Biochemist: The target is cell division protein ZapA from Pectinatus, with this sequence: MENKLTIDIYGEQYPIKGDVDIEYMKELADVVDTKMRELVKKNQYLPIQRIGVLTALHLADDYFRLKKDYDDLIKLLDK

The starting minibinder is: SNVTIEIDLNEYKGLSLEEAIKKAQEKAEEAEKKAKEEAKDEDEDEIEKVVVFTLLIMIQLIIAFKMKKS

Modelled complex:
Amino acid sequence: MENKLTIDIYGEQYPIKGDVDIEYMKELADVVDTKMRELVKKNQYLPIQRIGVLTALHLADDYFRLKKDYDDLIKLLDK
Amino acid sequence: SNVTIEIDLNEYKGLSLEEAIKKAQEKAEEAEKKAKEEAKDEDEDEIEKVVVFTLLIMIQLIIAFKMKKS
Repeated sequence: MENKLTIDIYGEQYPIKGDVDIEYMKELADVVDTKMRELVKKNQYLPIQRIGVLTALHLADDYFRLKKDYDDLIKLLDK
Repeated sequence: SNVTIEIDLNEYKGLSLEEAIKKAQEKAEEAEKKAKEEAKDEDEDEIEKVVVFTLLIMIQLIIAFKMKKS
């Protein structure tokens, strides 16, 4: 069942949709918004575009680390 | 914002992160082109900034989506 939600990230609205629960969509928004706010606190003089790039890099790093850990675990279980 | 891009999470299911980012870039470029065709010259720089930031938000949401689905 397709759900639609307009989320707020850093003061801007983004319409999203997908075959996922509304609560899941809110969790996605919270992950992004929380990381962005953390980086703003640590880098108060950076322009917002720089903060956006930095946030994307941190999330990508988290993703690749999680994927590597999962892949490493699967290799151990298969051996 | 004058640029609105609806983010359809279903379009990114099954894609690698690289493929998903490329798709998001294509959608952002299409939205930018449309907005510039209807805008005055003075607004083009603002449109570009909004599109870049929107794309970065799209990429962040796609990454979060893939982390939750794995």

Structural biologist: All structures and binding changes here are computed predictions, not measurements.

Biochemist: If the binder carries Ile57Gln, does its binding get stronger?

Structural biologist: No, it is predicted to weaken. Ile57, in the binder's second helix, rests against target Ile9, Tyr14 and Met36. The variant has no reliable placement, but a polar amide probably suits that greasy patch poorly. The starting design remains our reference, the best so far.

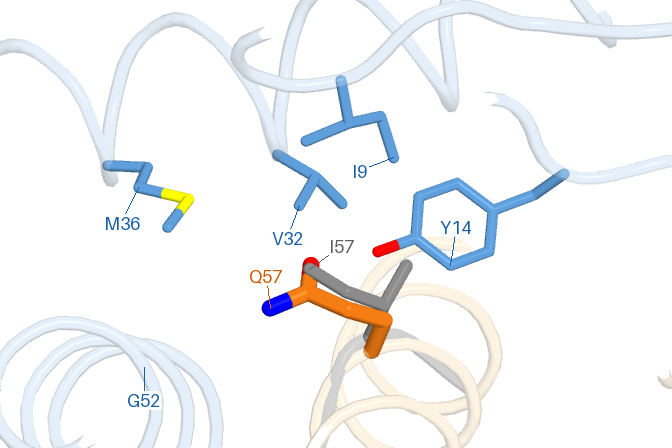
Ile57Gln, with the old side chain gray, the new one orange, and target residues including Ile9, Tyr14 and Met36 blue. The close-ups each come from a single predicted structure, whose polar contacts are dashed; the text follows the consensus of the predictions, so the two can differ.

Biochemist: Does Gln60Leu damage binding?

Structural biologist: It does; predicted binding suffers badly. Gln60, also in the second helix, lies against target Val32, Thr55, Ala56 and Leu59 and hydrogen-bonds to the backbone of Gly52. Leucine's side chain cannot make that bond, a plausible cause, though this variant's pose is too uncertain to inspect. The reference stands.

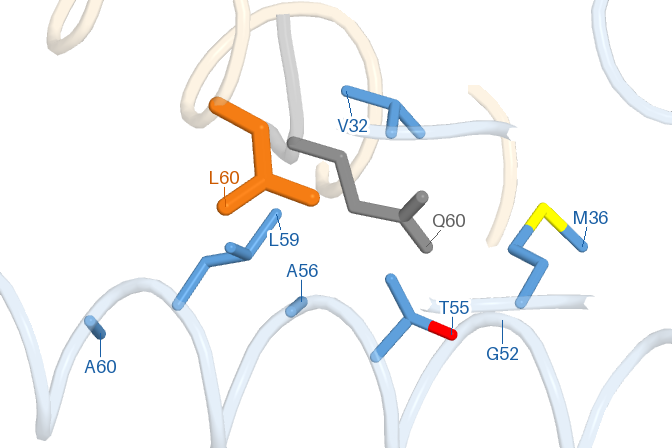
Gln60Leu among target Val32, Gly52, Thr55, Ala56 and Leu59.

Biochemist: Is the Lys13His variant better, worse or a tie?

Structural biologist: A predicted tie. Lys13, in a binder loop, only grazes target Asp19, and histidine makes no lasting contact, so the position seems peripheral. Binder Lys68 picks up target Leu28 without evident benefit. The mutation is not kept.

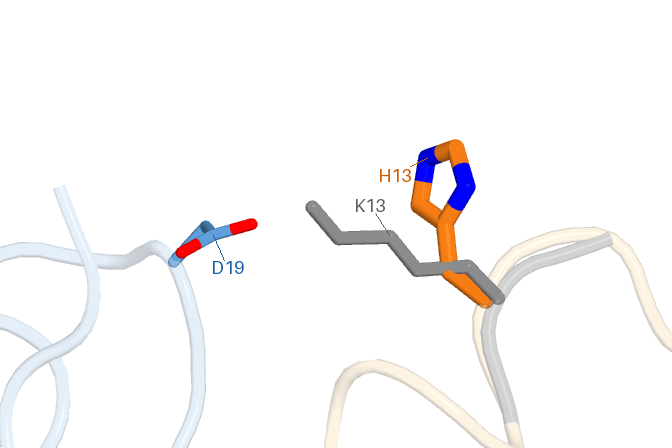
Lys13His near target Asp19.

Biochemist: Before I put Phe53Met on the order sheet, does it hurt binding?

Structural biologist: No, it is predicted to help. Phe53, in the second helix, contacts target Met36 and Ile48, whereas methionine settles against target Gln49. A flexible chain may fit here more easily than a rigid ring, although the contacts alone don't explain the gain. This becomes the reference.

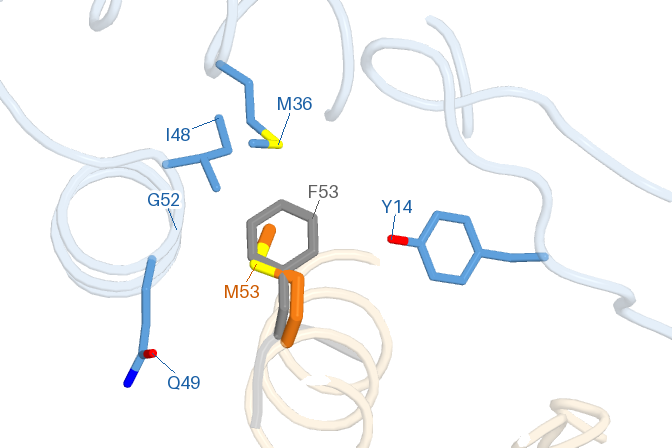
Phe53Met beside target Met36, Ile48 and Gln49.

Biochemist: What consequence does Val52Arg/Lys66Phe have?

Structural biologist: Modelled binding becomes stronger. Both sit in the second helix. Val52 leans on target Gln49, which arginine only brushes. At binder position 66, both side chains meet target Tyr63, and phenylalanine may be the better partner for that aromatic ring. This round cannot divide the credit, and both mutations enter the reference.

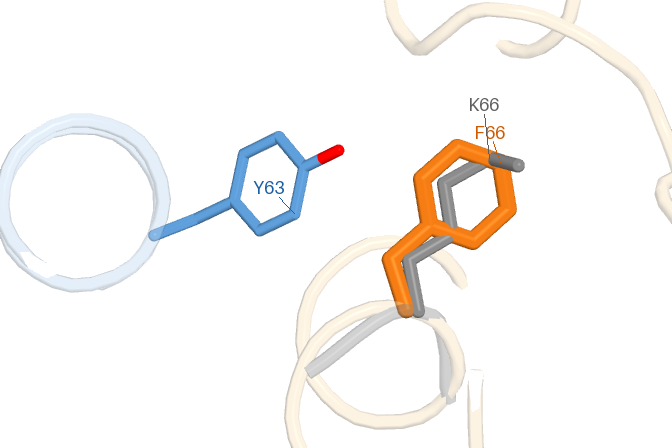
Lys66Phe beside target Tyr63.

Biochemist: Would Glu6Pro/Leu17Val strengthen binding?

Structural biologist: No, it is expected to weaken sharply. Glu6, in the binder's opening loop, contacts target Pro15 and forms a salt bridge with Lys17; proline keeps just a glancing touch on Pro15. Leu17, in the first helix, spans target Tyr63 and Phe64, while the shorter valine reaches only Tyr63. Binder Asn10 also loses a hydrogen bond to target Asp19, and binder Met67 leaves target Asp62. Either mutation could be responsible, and neither is kept.

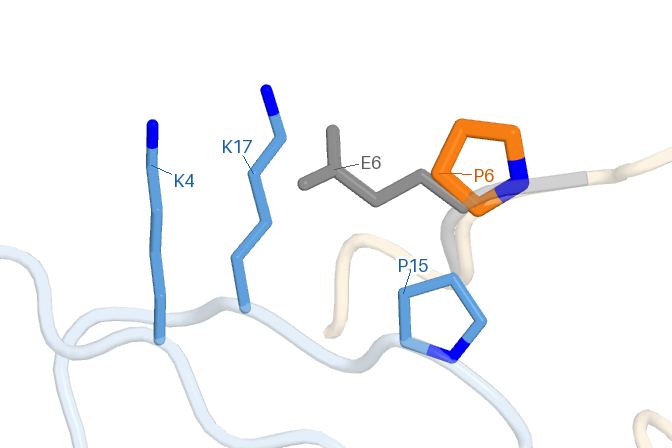
Glu6Pro with target Lys4, Pro15 and Lys17.

Biochemist: Assess whether Leu61Phe damages binding.

Structural biologist: It does, severely, in the prediction. From the second helix, Leu61 nestles among target Ile7, Ile9, Leu28 and Val32. Phenylalanine adds target Ile16 and Ala29, and the binder's opening loop gains contacts too, including a salt bridge from Asp8 to target Lys17. However, binder Ile57 loses target Ile9. The ring may crowd the pocket, which would explain how touching more can mean fitting less well. The reference keeps leucine.

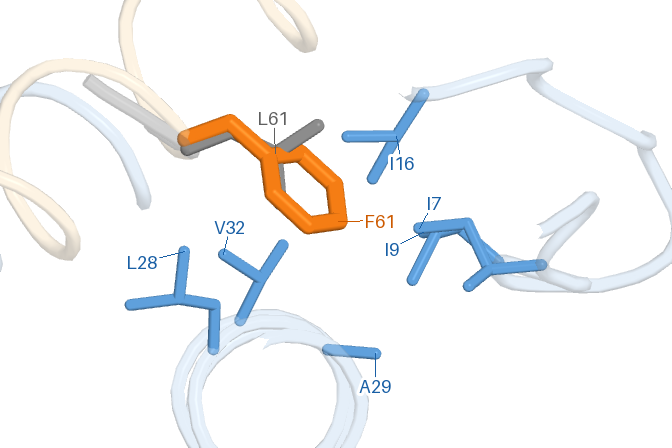
Leu61Phe among target Ile7, Ile9, Ile16, Leu28, Ala29 and Val32.

Biochemist: Tag Gln60Leu on the current reference: better, worse or tie?

Structural biologist: Worse, by prediction. This time there is a pose to read: leucine retains target Val32, Thr55, Ala56 and Leu59, but gives up Met36 and the hydrogen bond to Gly52. With most packing preserved, the missing bond is the likelier cause. Glutamine stays.

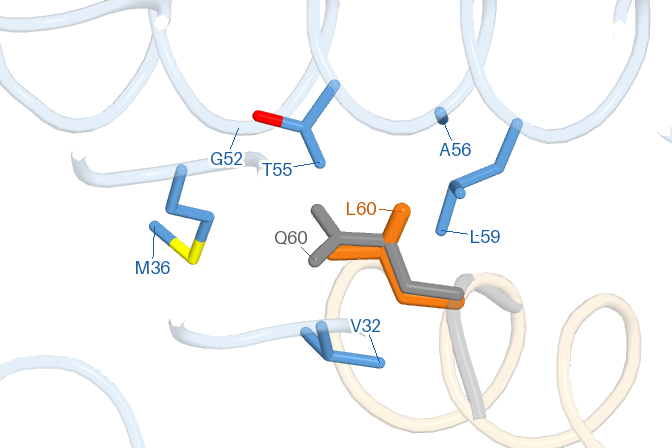
Gln60Leu with target Val32, Met36, Gly52 and Leu59.

Biochemist: Before I order Arg52Ala/Gln60Leu, does it hurt binding?

Structural biologist: Yes, computed binding suffers greatly. Leucine again loses target Gly52 and Met36, alanine gives up arginine's faint contact with target Gln49, and binder Leu61 slips off target Val32. Since Gln60Leu alone costs less on the same reference, shortening binder residue 52 appears to add harm. Both are dropped.

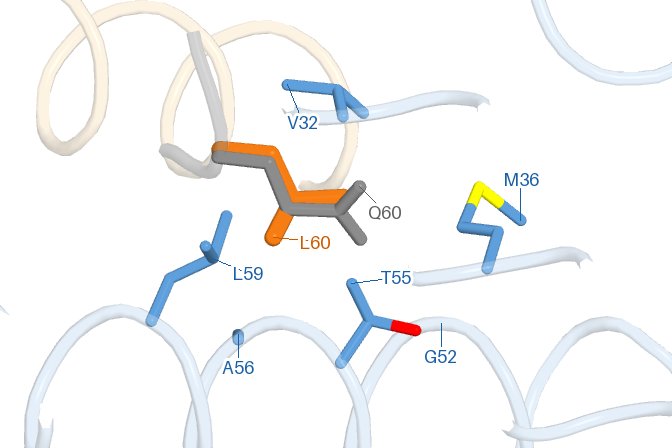
Gln60Leu beside target Met36, Gly52, Thr55 and Ala56.

Biochemist: What does Ser70Tyr do to binding?

Structural biologist: Predicted binding becomes much stronger. Serine, at the binder's C-terminus, has no stable partner, while tyrosine reaches the target's helical Tyr63, Leu66, Lys67 and Tyr70. Covering that surface with a large ring plausibly outweighs the losses elsewhere: binder Phe65's backbone hydrogen bond to target Tyr24, and binder Lys68's contact with target Leu28. This is the new reference.

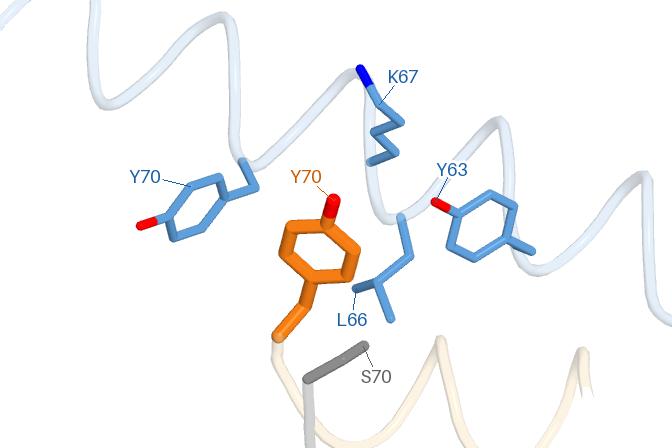
Ser70Tyr with target Tyr63, Leu66, Lys67 and Tyr70, the old binder superimposed on the new pose.

Biochemist: If the binder carries Arg52Met, does it bind more strongly?

Structural biologist: No, binding is expected to stay about the same. In this reference arginine lies against target Gln49, and methionine does likewise, suggesting that reach matters more than charge. Arginine stays.

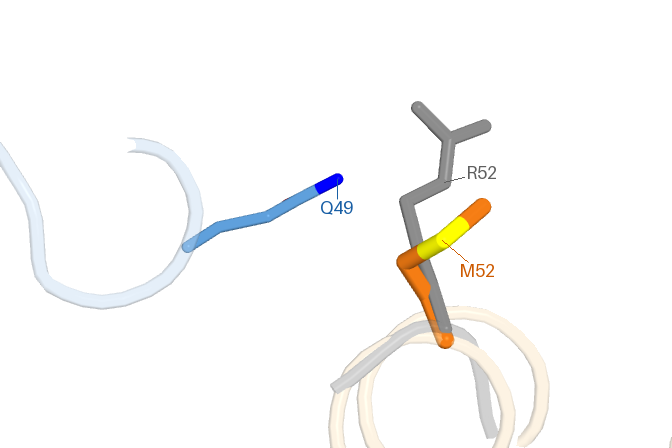
Arg52Met beside target Gln49.

Biochemist: Does Leu61Ile damage binding?

Structural biologist: It doesn't; modelled binding is stable. Of leucine's target partners, Ile7, Ile9, Leu28 and Val32, isoleucine keeps only Ile7, so the contacts don't explain the tie. Perhaps the pocket tolerates a reshaped side chain of equal size better than phenylalanine's bulk. The reference is unchanged.

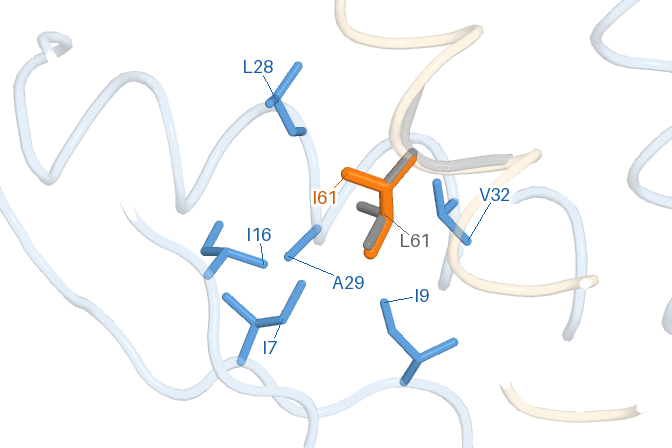
Leu61Ile among target Ile7, Ile9, Leu28 and Val32.

Biochemist: Better, worse or tie for Gln60Ile?

Structural biologist: Far worse, as computed. Isoleucine still meets target Val32, Thr55, Ala56 and Leu59, but the hydrogen bond to Gly52 disappears. As with leucine, hydrophobic packing seems unable to replace it, and branching near the backbone may fit awkwardly too. Glutamine is retained.

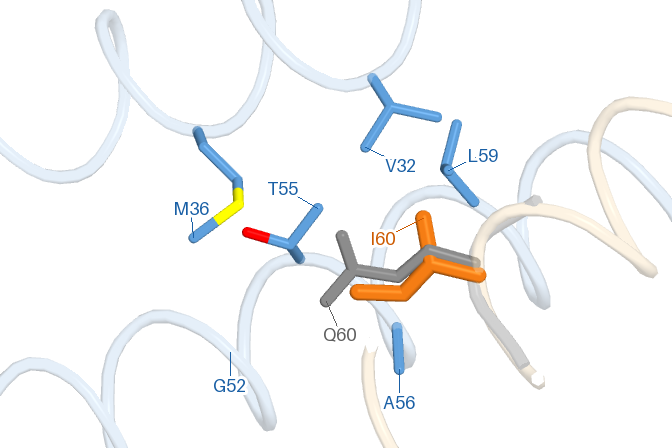
Gln60Ile among target Val32, Gly52, Thr55, Ala56 and Leu59.

Biochemist: Before Leu61Ile/Ala64Tyr goes on the order sheet, does it hurt?

Structural biologist: Yes, predicted binding suffers. Isoleucine now touches only target Ile9. Ala64, in the second helix, skims target Leu28, Val31 and Val32; tyrosine presses against Glu27, Leu28 and Val31 and hydrogen-bonds to Glu27. Binder Leu9 and Gln60 gain contacts, but binder Phe65 loses target Leu28. Because Leu61Ile alone is neutral, I suspect tyrosine's bulk, by itself or in this pairing. Neither is carried forward.

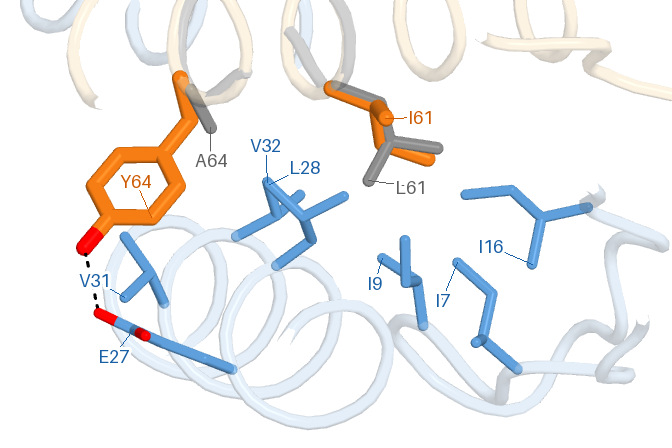
Leu61Ile/Ala64Tyr with target Ile9, Glu27, Leu28 and Val31.

Biochemist: What follows from Met67Lys/Tyr70Ser?

Structural biologist: Computed binding becomes much weaker. Met67, late in the second helix, lies across target Asp62, Tyr63 and Leu66; lysine keeps only Asp62, adding a salt bridge. Serine merely grazes target Tyr63 and Leu66, leaving Lys67 and Tyr70. Binder Phe65 and Lys68 regain the contacts they lost with Ser70Tyr. Undoing that mutation probably explains much of the drop, but lysine's share is unknown. The reference holds.

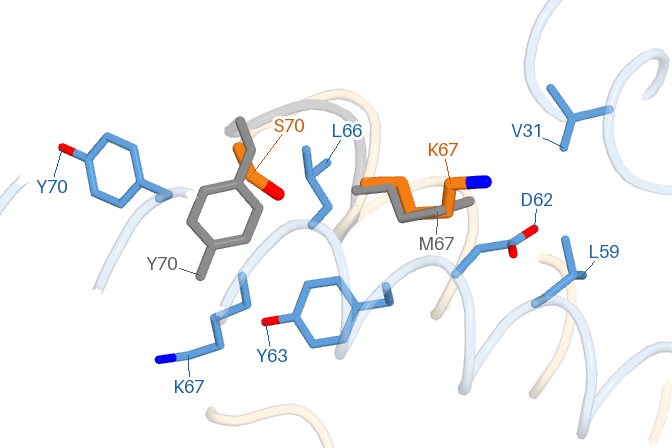
Met67Lys/Tyr70Ser with target Asp62, Tyr63, Leu66, Lys67 and Tyr70.

Biochemist: Would Asn10Asp/Gln60Leu make binding stronger?

Structural biologist: No, the prediction is far weaker binding. Asn10, in the opening loop, contacts target Gly18 and hydrogen-bonds to Asp19, including its backbone. The variant cannot be placed reliably, so I can only infer that aspartate may repel Asp19 while leucine forfeits the bond to target Gly52. Both are discarded.

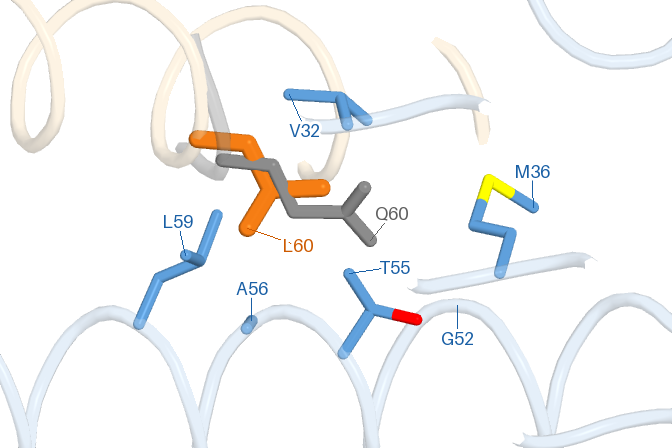
Gln60Leu near target Val32, Gly52, Thr55 and Leu59.

Biochemist: Assess whether Ile5Met/Leu17Trp harms binding.

Structural biologist: It does; modelled binding falls steeply. At binder loop position 5, either residue only brushes target Pro15. Tryptophan, despite its size, keeps target Tyr63 but loses Phe64, as valine does. Binder Thr4, Arg52 and Met53 also lose target Pro15, Gln49 and Ile48, respectively. The large ring may shift the binder, though neither mutation is isolated. The reference stays.

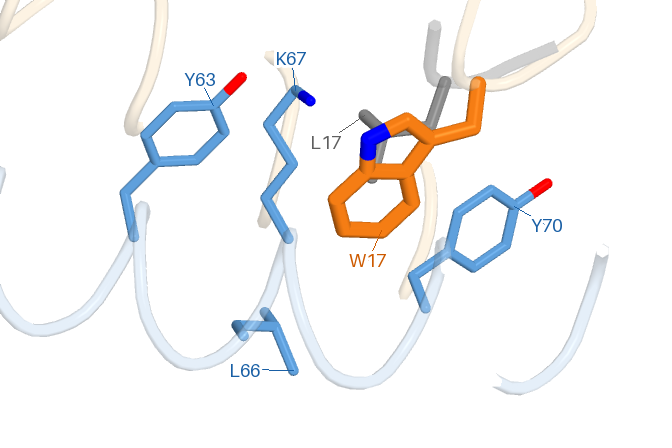
Leu17Trp with target Tyr63, Leu66, Lys67 and Tyr70, the old binder superimposed on the new pose.

Biochemist: How do you tag Ile63Leu: better, worse or tie?

Structural biologist: A tie in predicted binding. From the second helix, both side chains contact target Leu59, Ala60 and Tyr63, so this patch apparently accepts either shape. The reference keeps isoleucine.

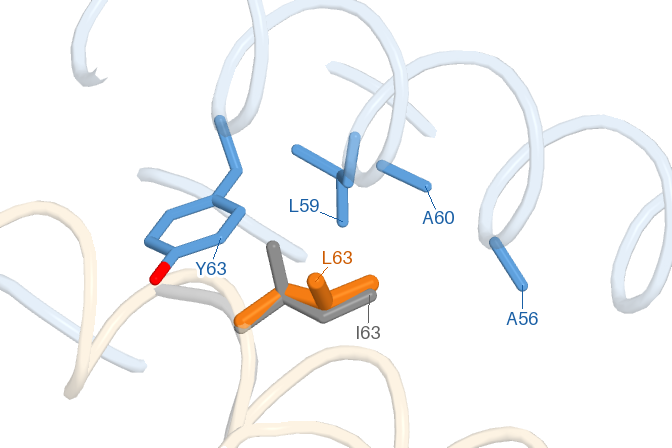
Ile63Leu with target Ala56, Leu59, Ala60 and Tyr63.

Biochemist: Which design is best overall?

Structural biologist: The one carrying Val52Arg/Phe53Met/Lys66Phe/Ser70Tyr, predicted to bind far better than the start, with a confidently modelled interface. Its sequence is: SNVTIEIDLNEYKGLSLEEAIKKAQEKAEEAEKKAKEEAKDEDEDEIEKVVRMTLLIMIQLIIAFFMKKY

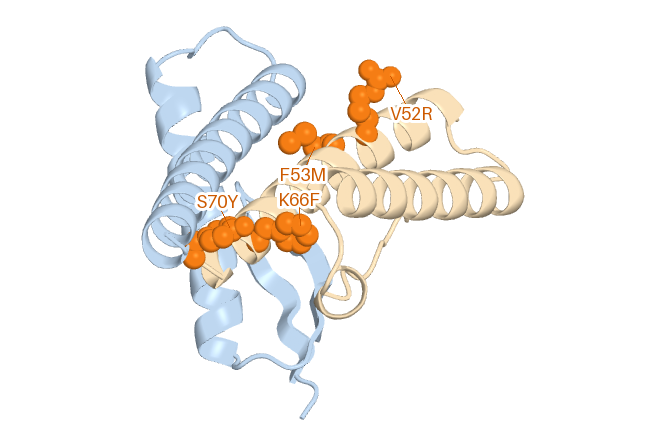
The whole final complex, with the target pale blue, the binder pale orange, and side chains that differ from the start as orange spheres.

Biochemist: So what does this target want from a binder?

Structural biologist: The predictions favor a largely hydrophobic second helix with a polar anchor, Gln60, bonded to the backbone of target Gly52. Around it, they prefer isoleucine at binder position 57, leucine or isoleucine at 61 and 63, methionine over phenylalanine at 53, and probably a small residue at 64 and a long one at 52. The clearest gain is tyrosine at 70, which joins binder Phe66 and Met67 around target Tyr63.

The opening loop supplies backbone hydrogen bonds from binder Ile7 and Leu9 to the target's strand around Lys17. Binder Glu6, Asn10, Leu17 and Met67 look worth keeping, though that evidence comes only from paired mutations. The predictions argue against leucine or isoleucine at 60, polar glutamine at 57, and aromatic bulk at 61 and probably 64, even when it adds contacts.